# Variants of a minibinder against a Prevotellaceae lipocalin-like protein

The target is a lipocalin-like domain-containing protein from Prevotellaceae.

Target sequence: MKKTAILTLFLGLFATCCFAQEERKAFSGYIYNDEFETYLRINFYDQDVTIPGQDLYGELPGYLGKKNNSFCWVITSCKIKSENEAEMQLINDFGSEDLTATLIRKNDSTYILRQDEGSTLKVPRKGKWAKLPKTLEFKRNVK

Starting binder sequence: MTEREKLEQAYGQAQKDLEKAQGLIKRLKKKYAEGKGNASFTAKRIKKYERQKKELKVEIVELAEELAQ

Co-folded model of the target and the binder:
Amino acid sequence: MKKTAILTLFLGLFATCCFAQEERKAFSGYIYNDEFETYLRINFYDQDVTIPGQDLYGELPGYLGKKNNSFCWVITSCKIKSENEAEMQLINDFGSEDLTATLIRKNDSTYILRQDEGSTLKVPRKGKWAKLPKTLEFKRNVK
Amino acid sequence: MTEREKLEQAYGQAQKDLEKAQGLIKRLKKKYAEGKGNASFTAKRIKKYERQKKELKVEIVELAEELAQ
Repeated sequence: MKKTAILTLFLGLFATCCFAQEERKAFSGYIYNDEFETYLRINFYDQDVTIPGQDLYGELPGYLGKKNNSFCWVITSCKIKSENEAEMQLINDFGSEDLTATLIRKNDSTYILRQDEGSTLKVPRKGKWAKLPKTLEFKRNVK
Repeated sequence: MTEREKLEQAYGQAQKDLEKAQGLIKRLKKKYAEGKGNASFTAKRIKKYERQKKELKVEIVELAEELAQ
């Protein structure tokens, strides 16, 4: 006479599985660089990334951000070349600088950001702008 | 925060967003004219940000009028 409880348990399991799916695609998720305290948030498949606390830019392929900072470089276009390579165009948050760059996937957890043509990517650091190296390693948190 | 302080904060934010929209539009138009990137995708973003710019200009005028009271 207590046969209704089993159905509720199965519905809870499906919801948990759905939240884990996005992390597995090569050009979707978060990748981090600890030295410059910067990250890329991307989804080059759906291109539905929004910047927290910002309504202006709308949905994007992604952005380069910094923890606890409103700073960003907006990814305005991307092209997936292979499972290990994607091209992108970035513009800074005030539109004063832009560049092309390539994201190279070395393995499931290691990416190289290579700046190709245009301006140099820079992030705020101790009250100044720090230029990123031409090539810079980013790591995915595999947990 | 007082009502006036909220209005001043909104006004400052709208001015900052307008500056960002203008810079982004200018840069995207340059990329479009140079034939760089996907032309259709770039044109669509320019149109979207031009609409945002128009809306921000209206918002700034309205906030300035409220602050003048």

All structures and outcomes described here are computed predictions, and none has been checked by experiment.

Design 1. The changes F41→Q and Q52→R, both in the binder's second helix, give a far better predicted binder than the starting sequence. F41 has no consistent partner on the target, and the glutamine that replaces it only brushes target Q47 and S77. Binder Q52 grazes target D55 and L56, while R52 grazes just L56. Elsewhere, binder R45 loses a hydrogen bond to the backbone of target T76. These contacts do not explain so large a gain. Glutamine may suit its polar neighbours better than an aromatic ring does, but neither change can be credited separately here. Both are carried forward, and this design becomes the incumbent, the best so far.

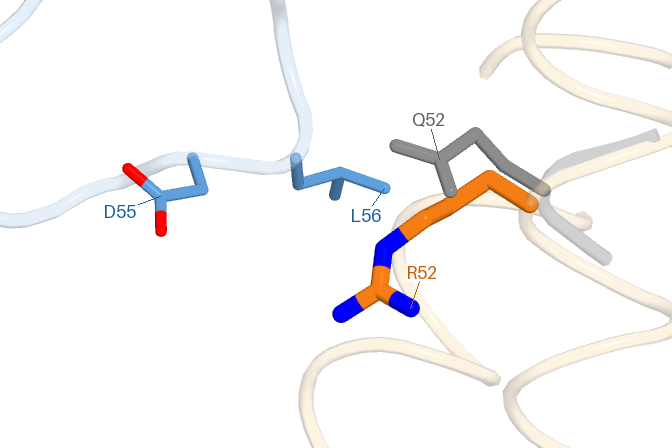
The Q52→R change beside target D55 and L56, with the old side chain in gray, the new one in orange and target residues in blue. Here and below, any dashes link polar atoms that lie close in one sampled model; the text counts only contacts that most of the models share.

Design 2. With E19→L in the binder's first helix, predicted affinity decreases sharply. In the incumbent, E19 rests against F94 in a target loop; with leucine, the binder cannot be placed reliably, so there are no new contacts to interpret. Leucine would seem a natural partner for an aromatic ring, but glutamate also has nonpolar carbons to pack with, and its charged tip may be useful for facing water. The incumbent keeps E19.

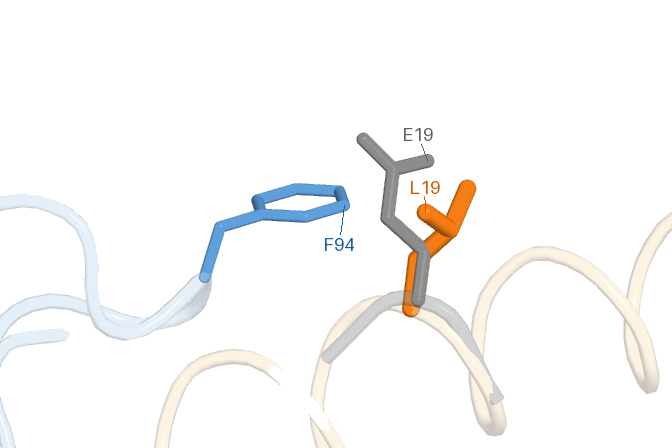
E19→L near target F94, with the variant superimposed on the earlier design's pose.

Design 3. Combining Q41→F and R45→K in the second helix puts the design far behind in the prediction. Binder position 41 trades faint contact with target Q47 and S77 for equally faint contact with Q47 and T76. At position 45, lysine preserves arginine's positive charge and its hydrogen bond to the backbone of target E59, but no longer lies against target T76. The loss of arginine's broad, flat end could matter, as could the return of phenylalanine, and this comparison cannot separate them. Neither change is kept.

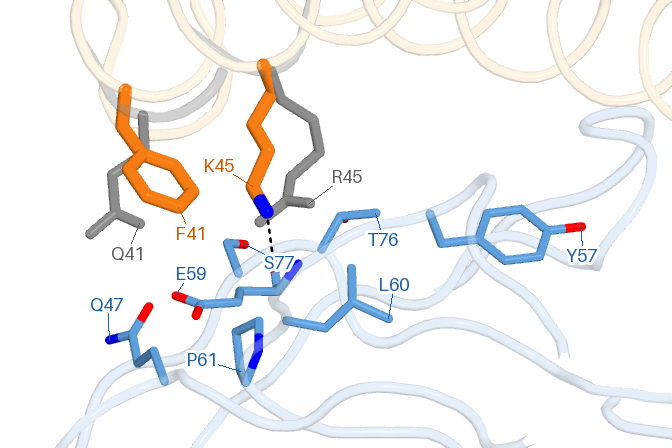
R45→K and Q41→F among target residues including Q47, E59, T76 and S77.

Design 4. The first-helix change L28→R is predicted to be very harmful. Binder L28 normally sits against T76 and I91 on the target's strands, whereas the arginine variant has no dependable bound arrangement. A likely reason is that leucine covers a largely nonpolar patch, where a longer, charged side chain would have to shed water with little in return. L28 stays.

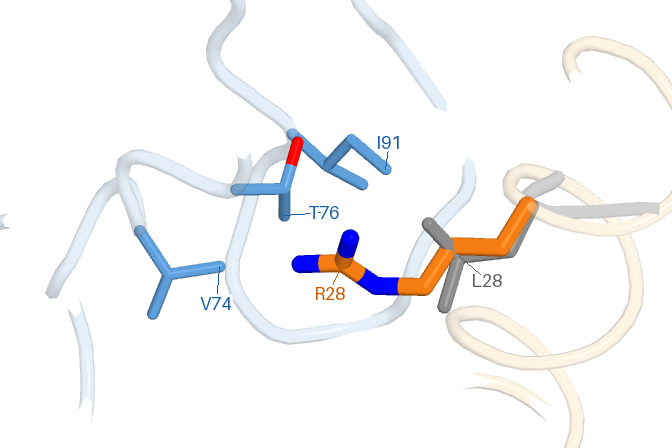
L28→R overlaid on the earlier design's pose, next to target V74, T76 and I91.

Design 5. For E19→I, in the first helix, the predicted effect is strongly negative. Glutamate's packing against target F94 dwindles to a glancing contact with isoleucine. Isoleucine branches close to the backbone and is less comfortable in a helix, but that cannot be the whole explanation, because helix-friendly leucine also fares badly in design 2. Together the results suggest that this position benefits from glutamate's charge or its slender, flexible stem. The change is dropped.

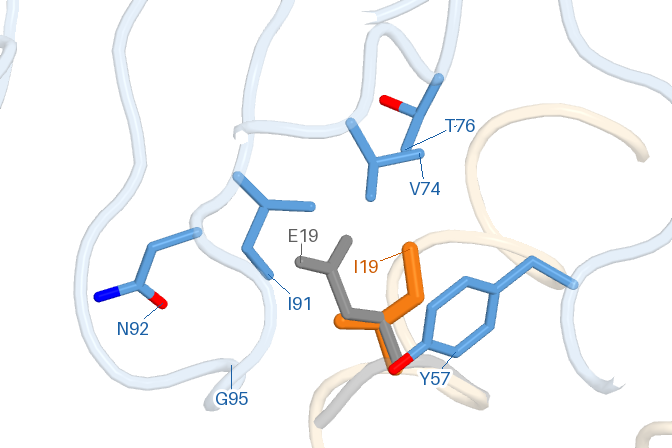
E19→I with the old binder superimposed on the new pose, showing target Y57, V74, T76, I91, N92 and G95.

Design 6. Making A21→V and L24→R together in the first helix yields a much poorer predicted binder. In the incumbent, A21 only skims target L56, while L24 nestles against target Y57 and I91. The variant's position on the target is too uncertain to assign contacts. Putting a charge between an aromatic and an aliphatic side chain is a plausible cause, although valine could also crowd its surroundings or weaken the helix. The incumbent is unchanged.

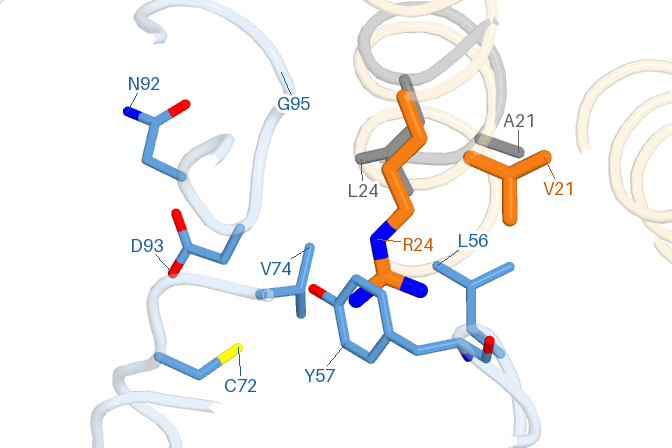
L24→R and A21→V placed on the earlier design's pose, with target residues including L56, Y57 and V74.

Design 7. Predicted affinity decreases greatly with R27→E in the first helix. Binder R27 lies against target I91 and D98, forms a salt bridge with D98, and donates hydrogen bonds to the backbone of target G95 and S96. No trustworthy complex emerges with glutamate. Its carboxylate cannot donate those hydrogen bonds and would bring a negative charge toward target D98, which probably accounts for the result. R27 is retained.

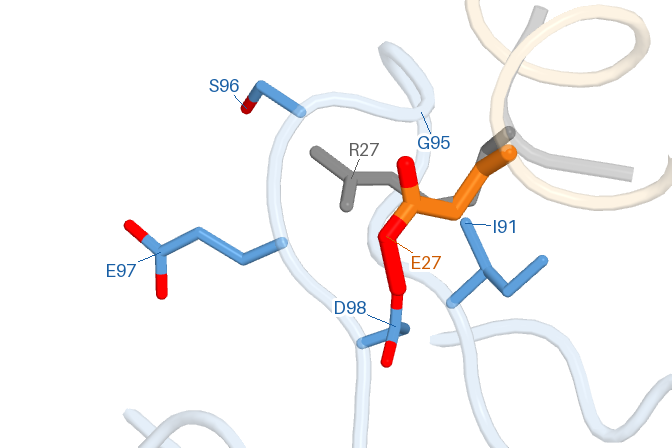
R27→E with target I91, G95, S96, E97 and D98.

Design 8. Y49→L, in the second helix, is predicted to be harmless, leaving the design about level with the incumbent. Tyrosine leans on target Y57 and hydrogen-bonds to its backbone; leucine instead meets the neighbouring target L56. Meanwhile, binder K20 gains a salt bridge with target D93, and binder Q41 gains a hydrogen bond to target Q47. The new interactions may roughly offset the old ones. With no clear advantage to the change, the incumbent keeps Y49.

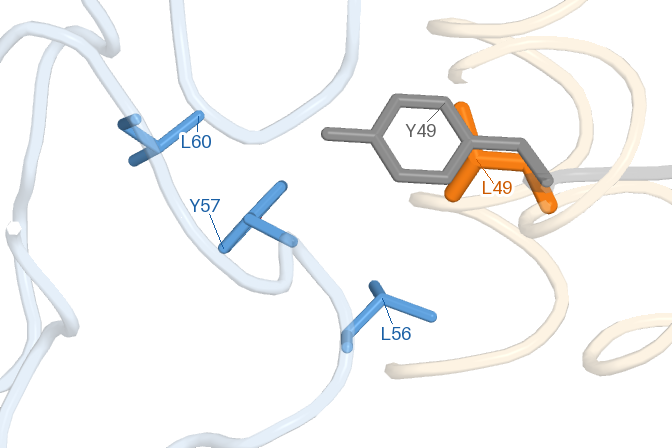
Y49→L beside target L56, Y57 and L60.

Design 9. The first-helix pair K20→I and A21→Y comes out far behind in the prediction. Binder K20 stretches along target L56, D93 and F94, and A21 makes only slight contact with L56. The variant cannot be positioned with any certainty. Lysine's long carbon chain and positive tip seem well matched to this partly nonpolar, partly acidic surface, and isoleucine has neither the reach nor the charge. Tyrosine may also be too bulky for alanine's place, so the blame remains unassigned. Both changes are set aside.

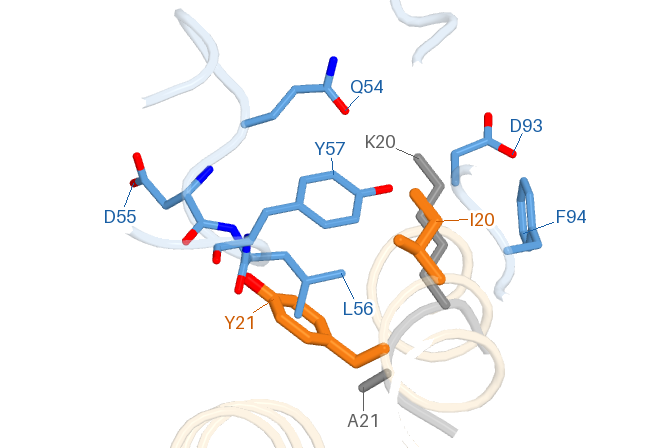
K20→I and A21→Y superimposed on the earlier design's pose, near target residues including L56, D93 and F94.

Design 10. With N38→V, in the loop between the binder's helices, predicted affinity increases. Asparagine hardly reaches target S77, whereas V38 forms a backbone hydrogen bond with it. Other binder residues engage as well: K31 settles against target Q89, and Q41 now presses on target S77 and hydrogen-bonds to the backbone of C78. Valine's side chain cannot form hydrogen bonds, so the benefit may come from a loop shape that seats this part of the binder closer to the target strand. This design becomes the incumbent, carrying V38 along with Q41 and R52.

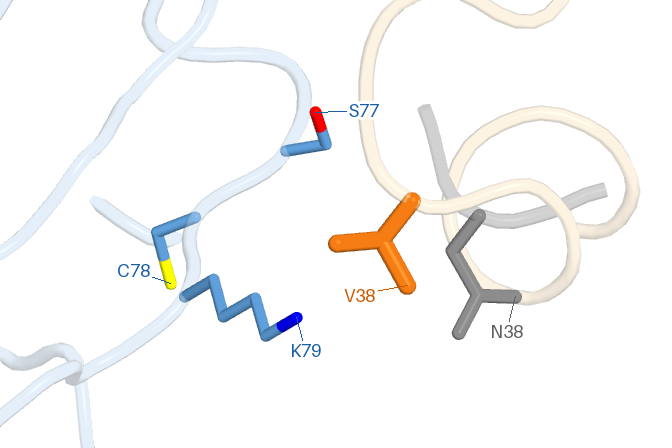
N38→V alongside target S77, C78 and K79.

Design 11. The second-helix change Q41→S makes a poorer predicted binder. Glutamine's packing on target S77 and its hydrogen bond to the C78 backbone give way to a marginal contact with target T76. Binder V38 also loses its backbone hydrogen bond to target S77, and binder R45 loses the contact it has in the incumbent with target L60 and P61. Serine is polar too, but it is probably too short to span the gap. Q41 remains.

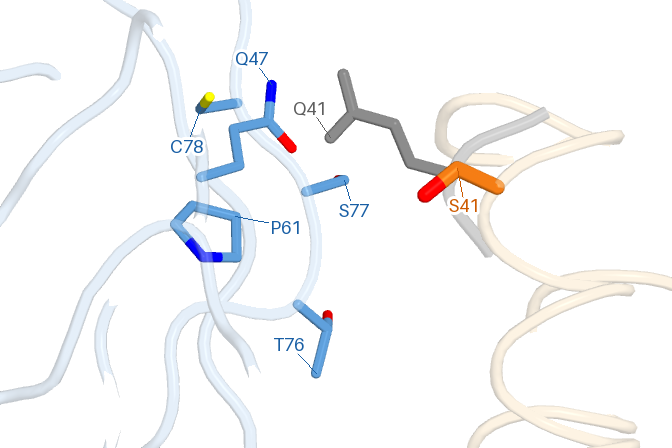
Q41→S with target Q47, P61, T76, S77 and C78.

Design 12. K16→I, in the first helix, comes out ahead in the prediction. Both lysine and isoleucine rest on target F94. Elsewhere contacts are lost: binder R45 leaves target L60 and P61, and binder K48 gives up a hydrogen bond to the backbone of target Y57. The contacts alone therefore do not explain the gain, though a wholly nonpolar side chain may cover the ring of F94 more favorably. I16 is carried forward in the new incumbent.

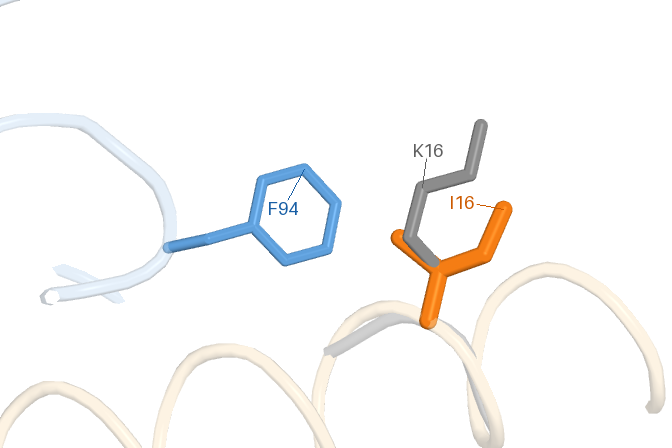
K16→I next to target F94.

Design 13. Predicted affinity is essentially unchanged by L24→M in the first helix. Methionine keeps leucine's contacts with target Y57 and I91 and also reaches target V74. The site appears to accept either hydrophobic side chain, and the extra contact may be offset by the cost of holding a more flexible residue still. The incumbent stays, with L24.

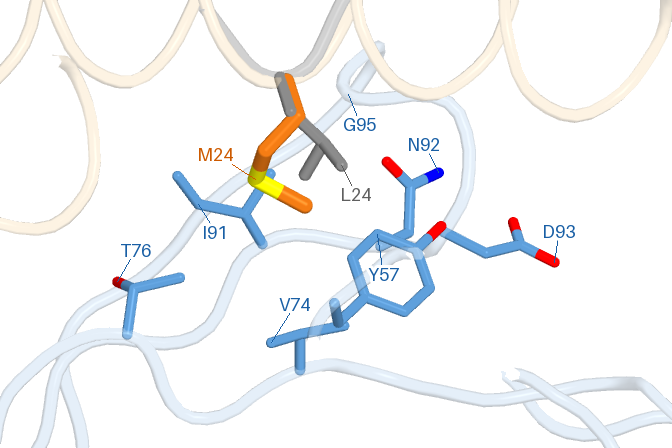
L24→M among target residues including Y57, V74 and I91.

Design 14. The change L28→R, now made in a binder carrying I16 and V38, has a strongly negative predicted effect. As in design 4, replacing the first-helix leucine that covers target T76 and I91 leaves no reliable placement for the binder. The gains elsewhere do not rescue it, which supports the idea that arginine is a poor match for this patch. L28 is kept.

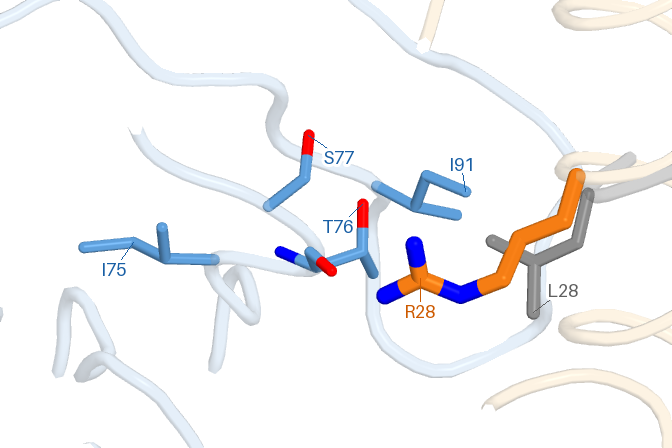
L28→R overlaid on the earlier design's pose, with target I75, T76, S77 and I91.

Design 15. Together, Q41→Y and Y49→L in the second helix are predicted to be very harmful. Y41 merely brushes target Q47, giving up glutamine's hold on target S77 and C78, while position 49 again shifts from target Y57 to L56. Binder K31 loses its packing on target Q89, binder K36 its salt bridge with target E117, and binder V38 its backbone hydrogen bond to target S77. In exchange, binder K20 forms a salt bridge with target D93, binder R45 hydrogen-bonds to the backbone of target Y57, and binder R52 meets target L56. Since Y49→L alone is neutral in design 8, the ring at position 41 is the likelier cause, although that comparison uses an earlier incumbent. Neither change is adopted.

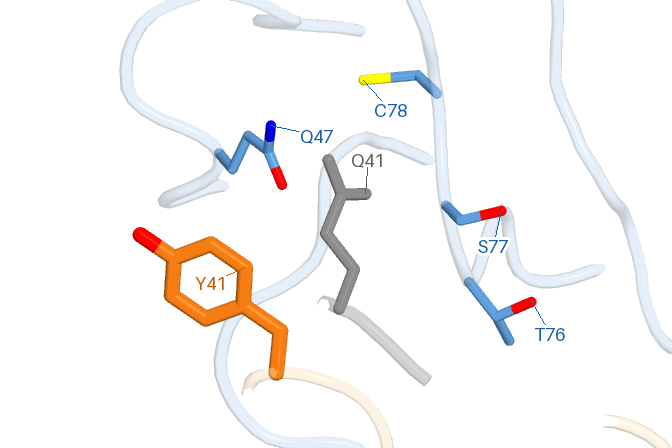
Q41→Y beside target Q47, T76, S77 and C78.

Design 16. On its own, Q41→F in the second helix gives a far poorer predicted binder. Glutamine engages target S77 and the backbone of C78, but phenylalanine finds no lasting partner. Binder L28 also loses contact with target T76, and binder K31 stops packing against target Q89 and D98. The ring cannot replace the amide's hydrogen bond and may unsettle the nearby interface. This single change suggests that position 41 contributes to the outcomes of designs 1 and 3, without showing what Q52→R or R45→K does alone. The incumbent keeps Q41.

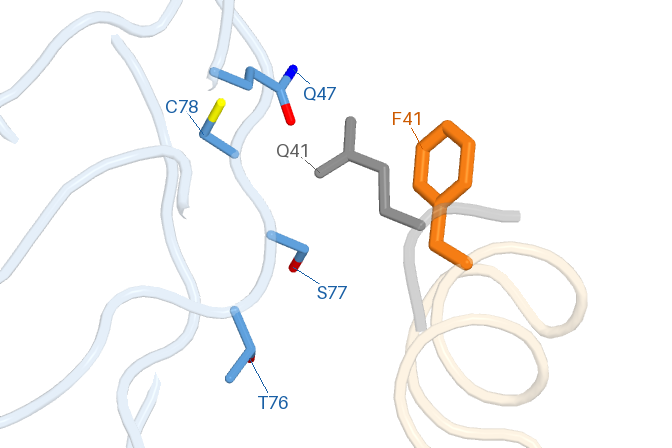
Q41→F beside target Q47, T76, S77 and C78.

The best design overall is design 12, which differs from the start by K16→I, N38→V, F41→Q and Q52→R. It comes out far ahead of the starting binder in the prediction, and its interface is modelled with confidence.

Final binder sequence: MTEREKLEQAYGQAQIDLEKAQGLIKRLKKKYAEGKGVASQTAKRIKKYERRKKELKVEIVELAEELAQ

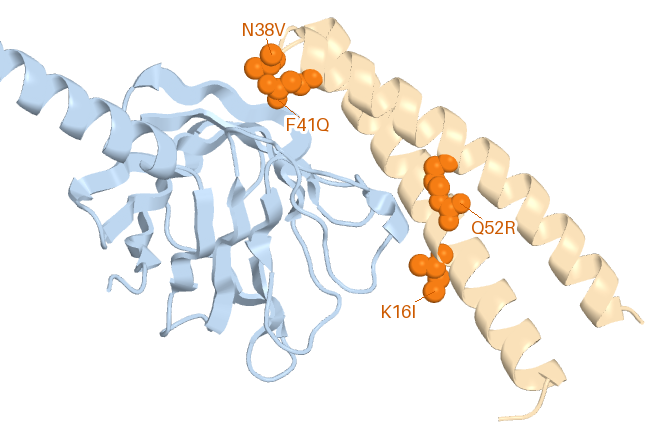
The whole final complex, with the target in pale blue, the binder in pale orange and the side chains that differ from the start as orange spheres.

Against this target, the predictions favor a first helix that combines hydrophobic packing with well-placed positive charges. Binder positions 24 and 28 cover target Y57, T76 and I91, with leucine or methionine suitable at 24 and leucine at 28. Beside them, binder R27 holds the backbone of target G95 and S96 and, like binder K31, pairs with target D98. Around target F94, the favored set is isoleucine at 16, glutamate at 19 and lysine at 20, though K20 is only ever changed along with A21. Adding hydrophobicity near that ring is predicted to help at 16 and to harm at 19, so each position has to be judged separately.

In the binder's loop and second helix, the predictions favor valine at 38 and glutamine at 41, which together engage the target strand at S77 and C78, while binder K36 pairs with target E117. Binder R45 hydrogen-bonds to the backbone of target E59 and T76, and position 49 accepts tyrosine or leucine against the target helix bearing L56 and Y57. The predictions argue against arginine at 28, a reversed charge at 27, leucine or isoleucine at 19, and an aromatic ring or a short serine at 41. On the weaker evidence of paired changes, they also counsel against arginine at 24, isoleucine at 20, larger residues at 21 and lysine at 45.